A binder for this bHLH domain-containing protein from Sordariomycetes faced a mixed chemical problem. The largely helical site combined leucine, isoleucine and phenylalanine side chains with positively charged arginines and a lysine, so covering the greasy surface also meant accommodating the charges.

Target sequence: MAAPSQQAPPPGPGLEEGDRPRPLTEAEKKANHIASAEQKRRQAIREGFDRLSEIVPGLKGQARSEALVLKKTLDFARQLMQERKALIEELDALGEHVDSEIRL

Starting minibinder, 68 residues: QIDLAALERLAESGDPYSSALGRAVLAVFDPDHPRVAEAFSEADRRAEREDDPDLRRLLERIRRILAQ

This is the structural model for those sequences.
């Protein structure tokens, strides 16, 4: 029956469906690199926010926008620092008061 | 209850987004540290050098919130 044809017509509309993947062009390499870099960045950002949500009480496991997670985290940190400063001032006041009574 | 050791590890990540997030929270806890502005300037230079719009946007959000 018909022998396999070795000749390919030069008109390029046909794709060689049985061919191995050809080497990537420079444009294709650049496009793949850009897309991979974008995907890696988006994943790294999500992972960073996930880790942050695990550190901050009350945020773990909640589906919230990145902007809201960030704002809540920074507001929470501010509140903790204000509470720490108030406690330190309270302890200093008690220490000064105790020192005065001890001298009596 | 905050795990400061976990925040330090986040800030020291090789990943610039996790690093920026960790440094932002640590800057709230140590606002008098002379390297707070320097740390964000370093991240800005990295975002410009690498043409990274996502890092730049993250840094802008951090600054906006910290300024409130």
């Amino acid at each position: 029956m018909a022998a396999p044809s070795q000749q390919a017509p030069p008109p390029g509309p046909g794709l060689e469906e049985g061919d191995r993947p050809r080497p990537l062009t420079e444009a294709e390499k650049k496009a793949n690199h850009i897309a991979s870099a974008e995907q890696k960045r988006r994943q790294a950002i999500r992972e960073g926010f996930d880790r942050l949500s695990e550190i901050v009480p009350g945020l773990k496991g909640q589906a919230r926008s990145e902007a809201l997670v960030l704002k809540k985290t920074l507001d929470f940190a501010r509140q903790l620092m204000q509470e720490r400063k108030a406690l330190i001032e309270e302890l200093d006041a008690l220490g000064e008061h105790v020192d005065s009574e001890i001298r009596l | 209850q905050i795990d400061l050791a976990a925040l330090e590890r986040l800030a020291e990540s090789g990943d610039p987004y996790s690093s920026a997030l960790g440094r932002a929270v640590l800057a709230v806890f140590d606002p008098d540290h002379p390297r707070v502005a320097e740390a964000f300037s370093e991240a800005d230079r990295r975002a410009e050098r690498e043409d990274d719009p996502d890092l730049r946007r993250l840094l802008e959000r951090i600054r906006r919130i910290l300024a409130q």

Each step made one binder substitution in the reference, the best design up to that point. All structures and changes in binding came from computation, and none was checked by experiment.

## Step 1: L21→M

L21, in the binder's second helix, lay against target G48, F49 and L52. With methionine there, predicted binding dropped. The variant could not be placed reliably, but a flexible chain may have filled this spot less well than branched leucine.

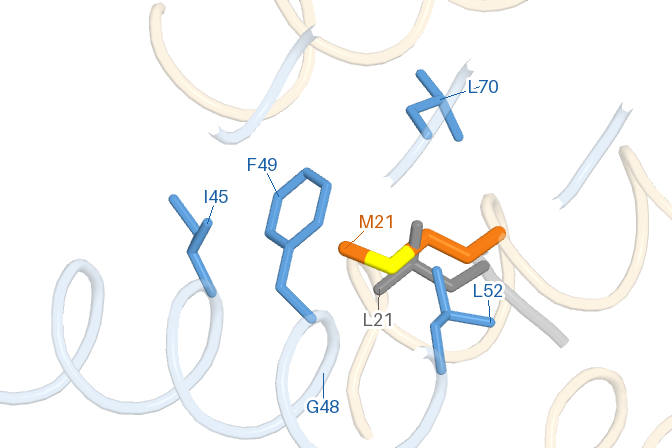
L21→M, with the old side chain gray, the new one orange, and target I45, G48, F49, L52 and L70 blue. Throughout, dashed lines are the polar contacts of just the one model drawn; the text follows the consensus of the predictions, so the two can differ.

## Step 2: Y17→M

On the same helix, Y17 covered target R41, A44 and I45. In silico, the methionine variant's affinity declined relative to the reference. Its position was uncertain, and the loss of a broad, flat ring was a plausible cause.

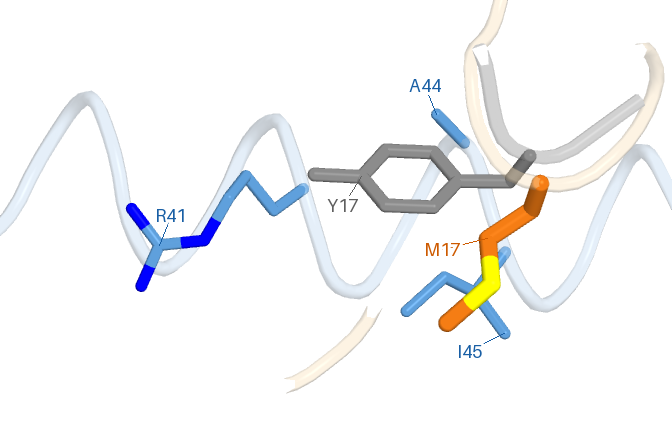
Y17→M overlaid on the earlier design's pose, with target R41, A44 and I45.

## Step 3: F29→L

F29, also in helix 2, only grazed target A77, L80, M81 and R84. The predicted consequence of leucine was better binding, and this variant became the reference. L29 settled against target A77 and L80, while binder L10 gained contact with target I55. The smaller side chain probably let the helices seat more closely.

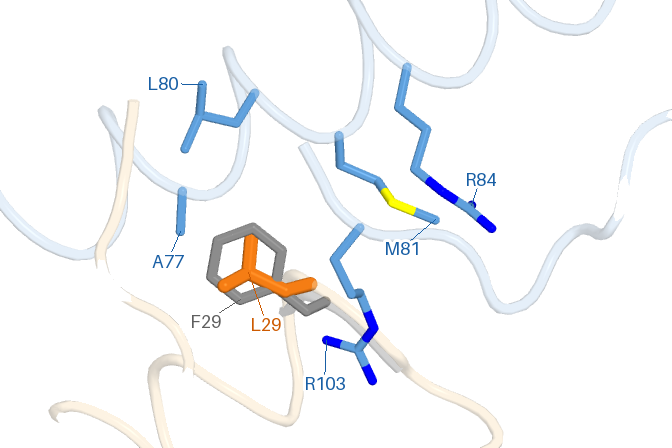
F29→L beside target A77, L80, M81 and R84.

## Step 4: S18→D

In the new reference, S18 of helix 2 lightly brushed target G48 and R51. Given aspartate, modelled binding fell sharply. No dependable complex emerged. Despite the nearby arginine, a carboxylate may have been too costly to strip of water here.

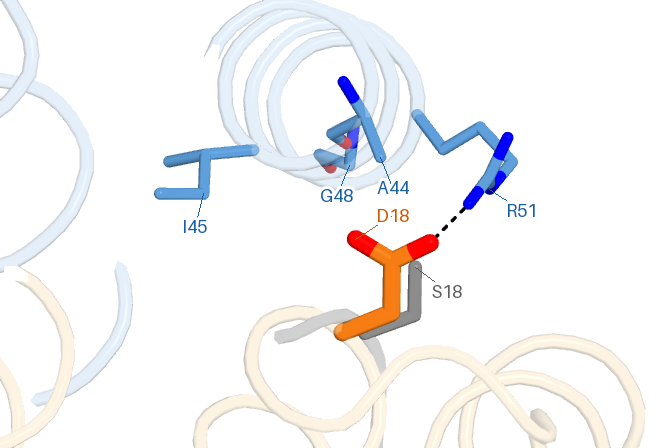
S18→D near target A44, I45, G48 and R51.

## Step 5: Y17→L

Binder Y17 still rested on target R41, A44 and I45. The leucine variant's computed affinity was far below the reference's, and its placement was unresolved. As with methionine, hydrophobic character alone apparently could not replace tyrosine's ring and hydroxyl.

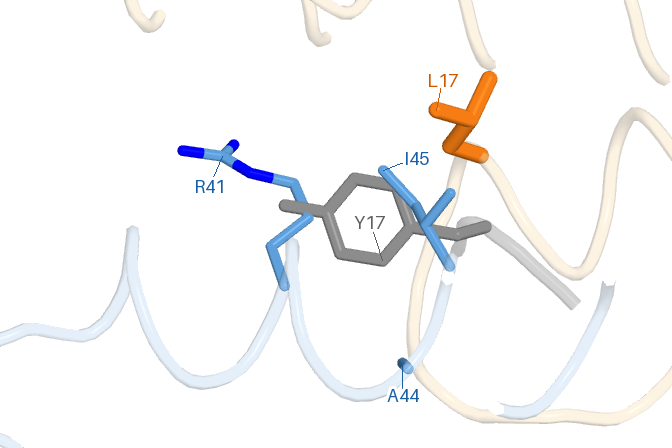
Y17→L with target R41, A44 and I45.

## Step 6: V28→D

V28, in helix 2, nestled against target A77 and R78. The predicted effect of aspartate was much worse binding, with no trustworthy structure. Valine probably used the nonpolar stem of the arginine, a surface poorly suited to a charge.

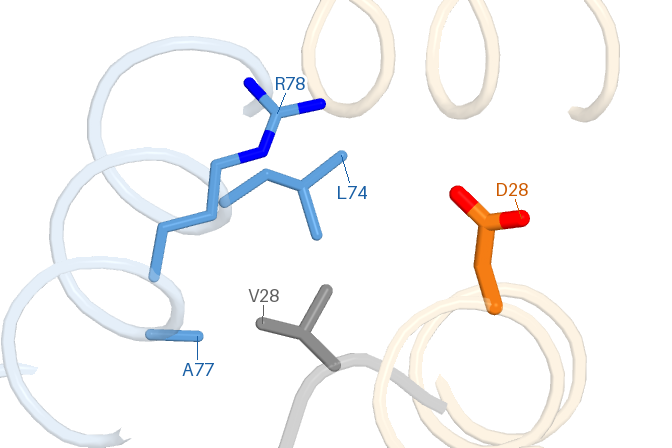
V28→D overlaid on the earlier design's pose, with target L74, A77 and R78.

## Step 7: L21→D

Binder L21 occupied the patch formed by target G48, F49 and L52. With aspartate, predicted binding dropped steeply, and the new contacts could not be assigned. Methionine had at least remained nonpolar, whereas aspartate likely added the penalty of burying a charge.

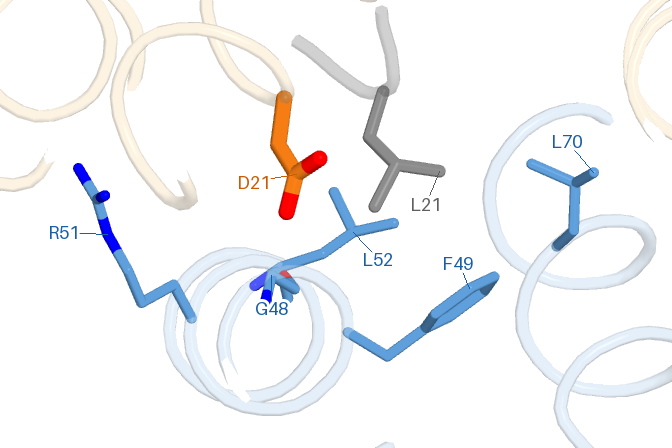
L21→D overlaid on the earlier design's pose, with target G48, F49, R51 and L52.

## Step 8: V25→T

V25, in helix 2, made only glancing contact with target L52, T73, L74 and A77. In silico, the threonine variant's affinity improved over the reference, and the substitution was kept. T25 fitted against target T73. Threonine preserved valine's branched shape, and its hydroxyl may have suited this partly polar neighbor, although no hydrogen bond to the target was seen.

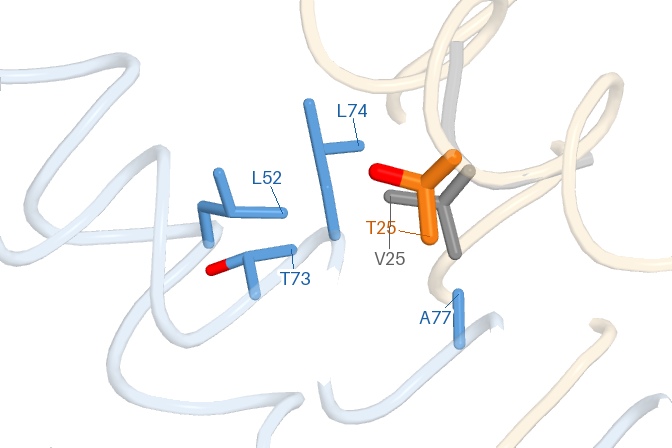
V25→T among target L52, T73, L74 and A77.

## Step 9: R9→E

R9, in the binder's first helix, just reached target R51. The modelled consequence of reversing its charge was far weaker binding. No reliable arrangement was found, so contacts could not explain why an acid fared so poorly near an arginine.

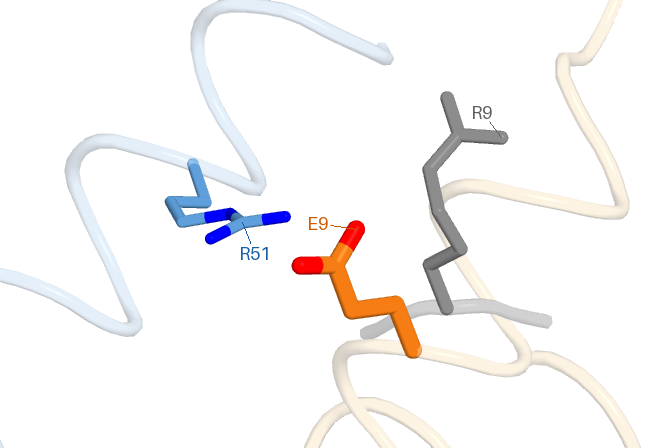
R9→E near target R51.

## Step 10: Q1→I

Q1, in the binder's N-terminal loop, leaned on target L80. Given isoleucine, predicted binding fell. I1 had left that leucine and only skimmed target P57 and F76, so its added hydrophobicity seemingly bought no useful packing.

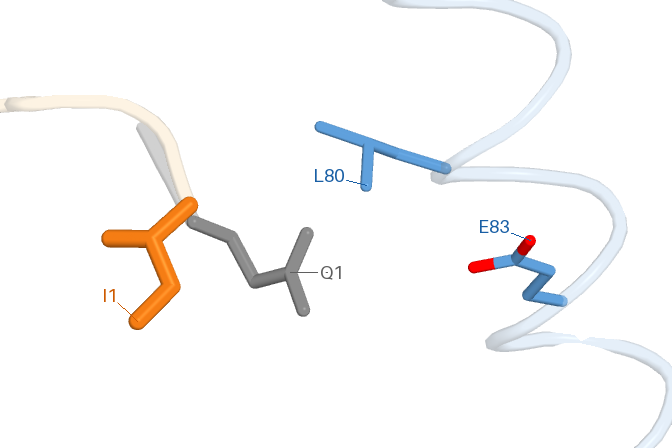
Q1→I with target L80 and E83.

## Step 11: I62→V

I62, in the binder's fourth helix, pressed on target L70. The valine variant's computed affinity declined greatly, and its binding geometry was uncertain. Valine was shorter by only one carbon, suggesting that this contact needed isoleucine's full reach.

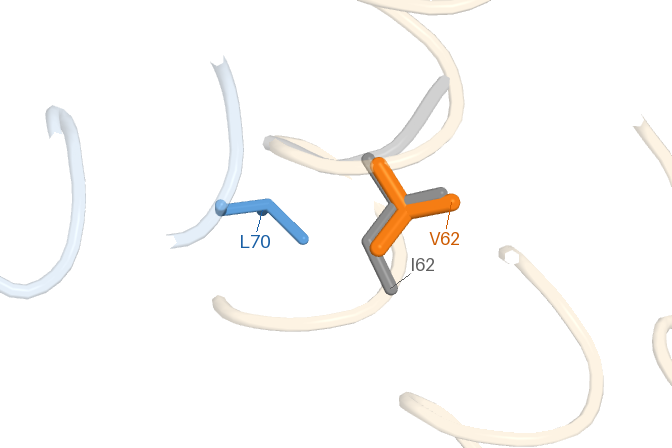
I62→V beside target L70.

## Step 12: I65→L

I65, in helix 4, touched target L70, K71 and L74, and its backbone hydrogen-bonded to target R78. Leucine was predicted to improve binding and was carried forward. L65 kept all these interactions, while binder L29 gained contact with target M81 and binder R61 with target A67. Moving the side chain's branch point may have let the whole interface settle.

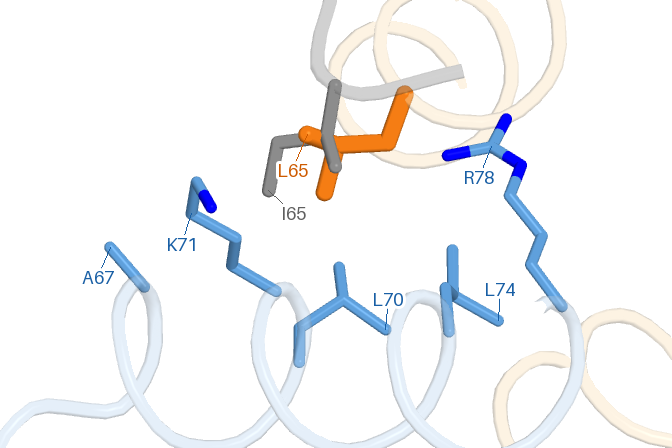
I65→L among target A67, L70, K71, L74 and R78.

## Step 13: L58→E

L58, also in helix 4, sat against target F49. With glutamate, modelled binding dropped heavily, leaving no credible bound structure. A charged group was probably a poor cover for the aromatic ring.

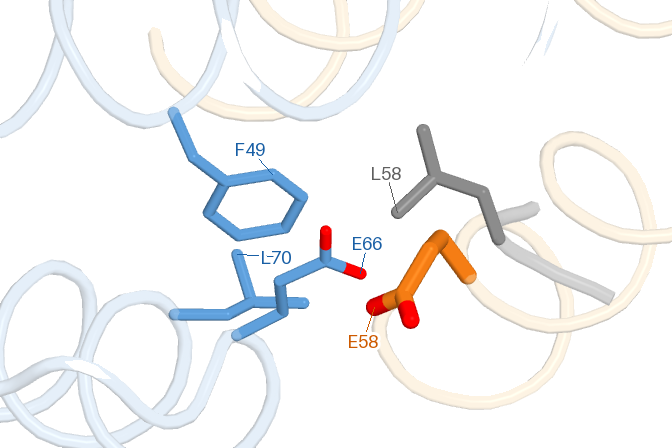
L58→E overlaid on the earlier design's pose, with target F49, E66 and L70.

## Step 14: L29→W

Binder L29 now contacted target A77, L80 and M81. In silico, the tryptophan variant's affinity fell far below the reference's. W29 kept target L80 and M81 but lost A77, and binder L66 lost its backbone hydrogen bond to target R78. Like the original phenylalanine, the large ring probably held the surfaces apart.

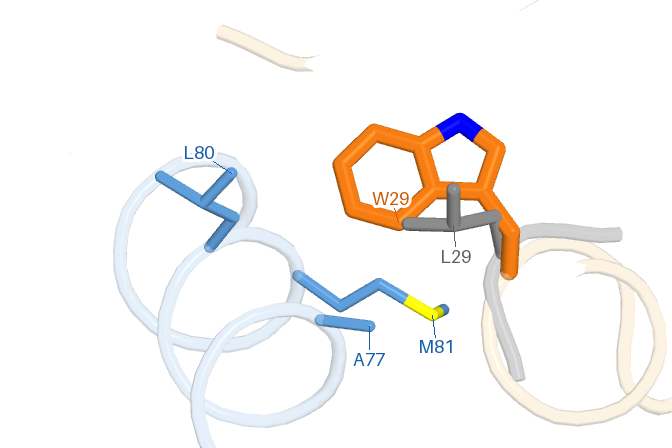
L29→W with target A77, L80 and M81.

## Step 15: T25→F

Binder T25 rested against target T73. The computed effect of phenylalanine was worse binding. F25 reached target F76 and A77 as well as T73, so the contacts alone did not explain the decline. Crowding may have outweighed the extra coverage.

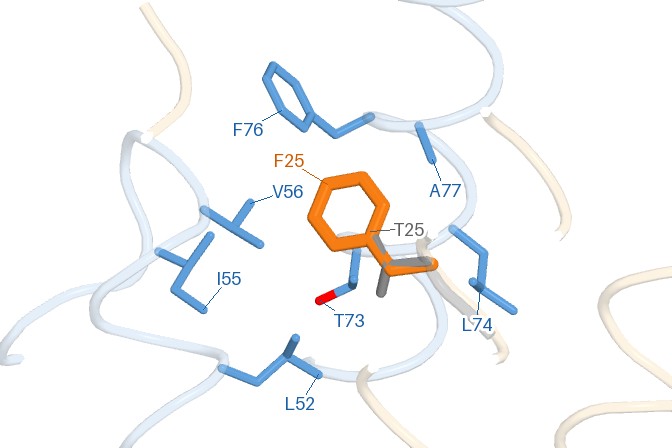
T25→F among target L52, T73, F76 and A77.

## Step 16: Q1→G

In this reference, binder Q1 only brushed target P57 and F76. Given glycine, predicted binding stayed about level, and the reference was retained. G1 made the same faint contacts, although binder S13 lost a hydrogen bond to target R51. The terminal side chain apparently contributed little by this stage.

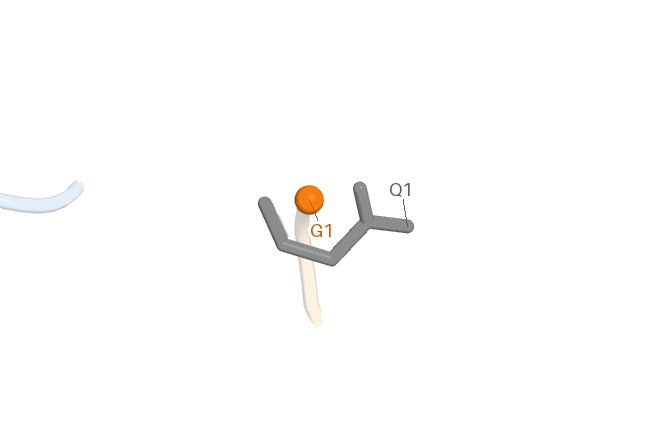
Q1→G, with no target residue close enough to be drawn.

## Step 17: R9→E

This substitution recurred in the reference carrying L65, where binder R9 still grazed target R51. The variant's computed affinity again declined steeply. E9 remained in marginal contact with that arginine and formed no salt bridge, while target M81 exchanged binder L29 for P31. This distant change hinted at a shifted fit, but the cause remained unclear.

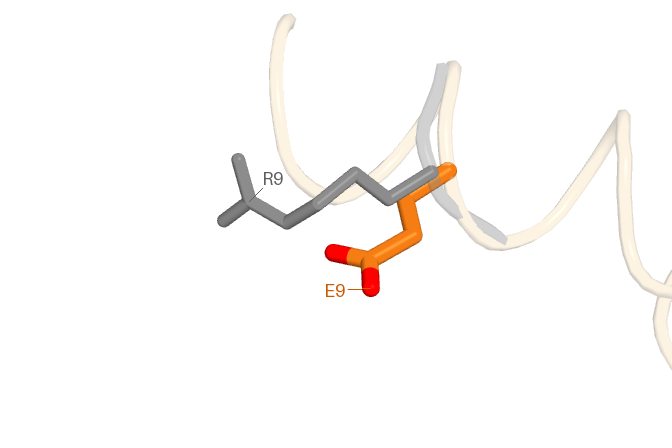
R9→E, with no target residue near enough to appear.

## Step 18: R61→Y

R61, in helix 4, lay along target A67 and L70. The predicted consequence of tyrosine was much weaker binding. Y61 kept only target L70, binder S13 lost its hydrogen bond to target R51, and binder L29 parted from target M81. A rigid ring perhaps could not follow the surface as flexible arginine had.

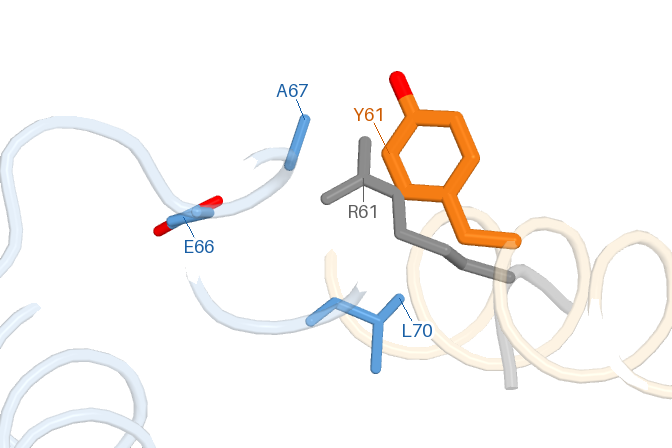
R61→Y beside target E66, A67 and L70.

## The resulting design and its lessons

The best design combined T25, L29 and L65, from V25→T/F29→L/I65→L, and was predicted to bind far better than the start.

Final sequence: QIDLAALERLAESGDPYSSALGRATLAVLDPDHPRVAEAFSEADRRAEREDDPDLRRLLERIRRLLAQ

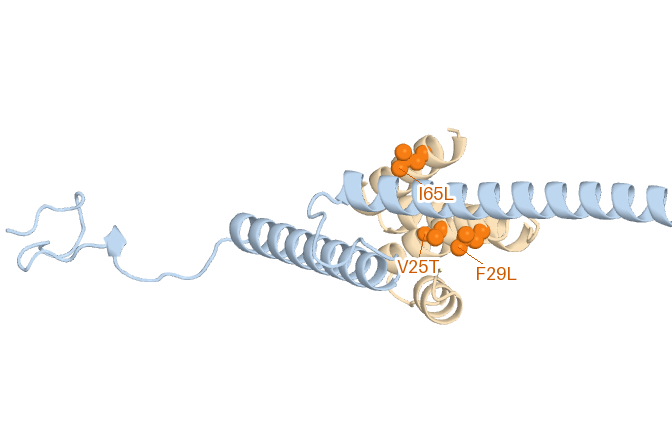
The final complex, with the target pale blue, the binder pale orange and the substituted side chains as orange spheres.

The predictions favored a closely fitted nonpolar core built from binder helices 2 and 4. On helix 2, that meant tyrosine at 17, leucine at 21 against target F49 and L52, small threonine at 25, valine at 28, and leucine at 29 against target A77, L80 and M81. On helix 4, it meant leucine at 58 against target F49, with arginine at 61, isoleucine at 62 and leucine at 65 gathered around target L70.

Other modelled contacts were never tested by substitution. Binder I2, A6 and L10 covered target I55, binder D52 and D54 formed salt bridges with target R41, and binder S13 hydrogen-bonded to target R51. Target R78 was held by the backbone of binder L65 and L66.

The predictions disfavored acids at binder positions 9, 18, 21, 28 and 58, even where a target arginine was close. They also disfavored aromatic bulk at 25, 29 and 61, removal of the ring at 17, and shortening at 62. What they rewarded was modest adjustment of shape or polarity, with side chains no larger than those they replaced.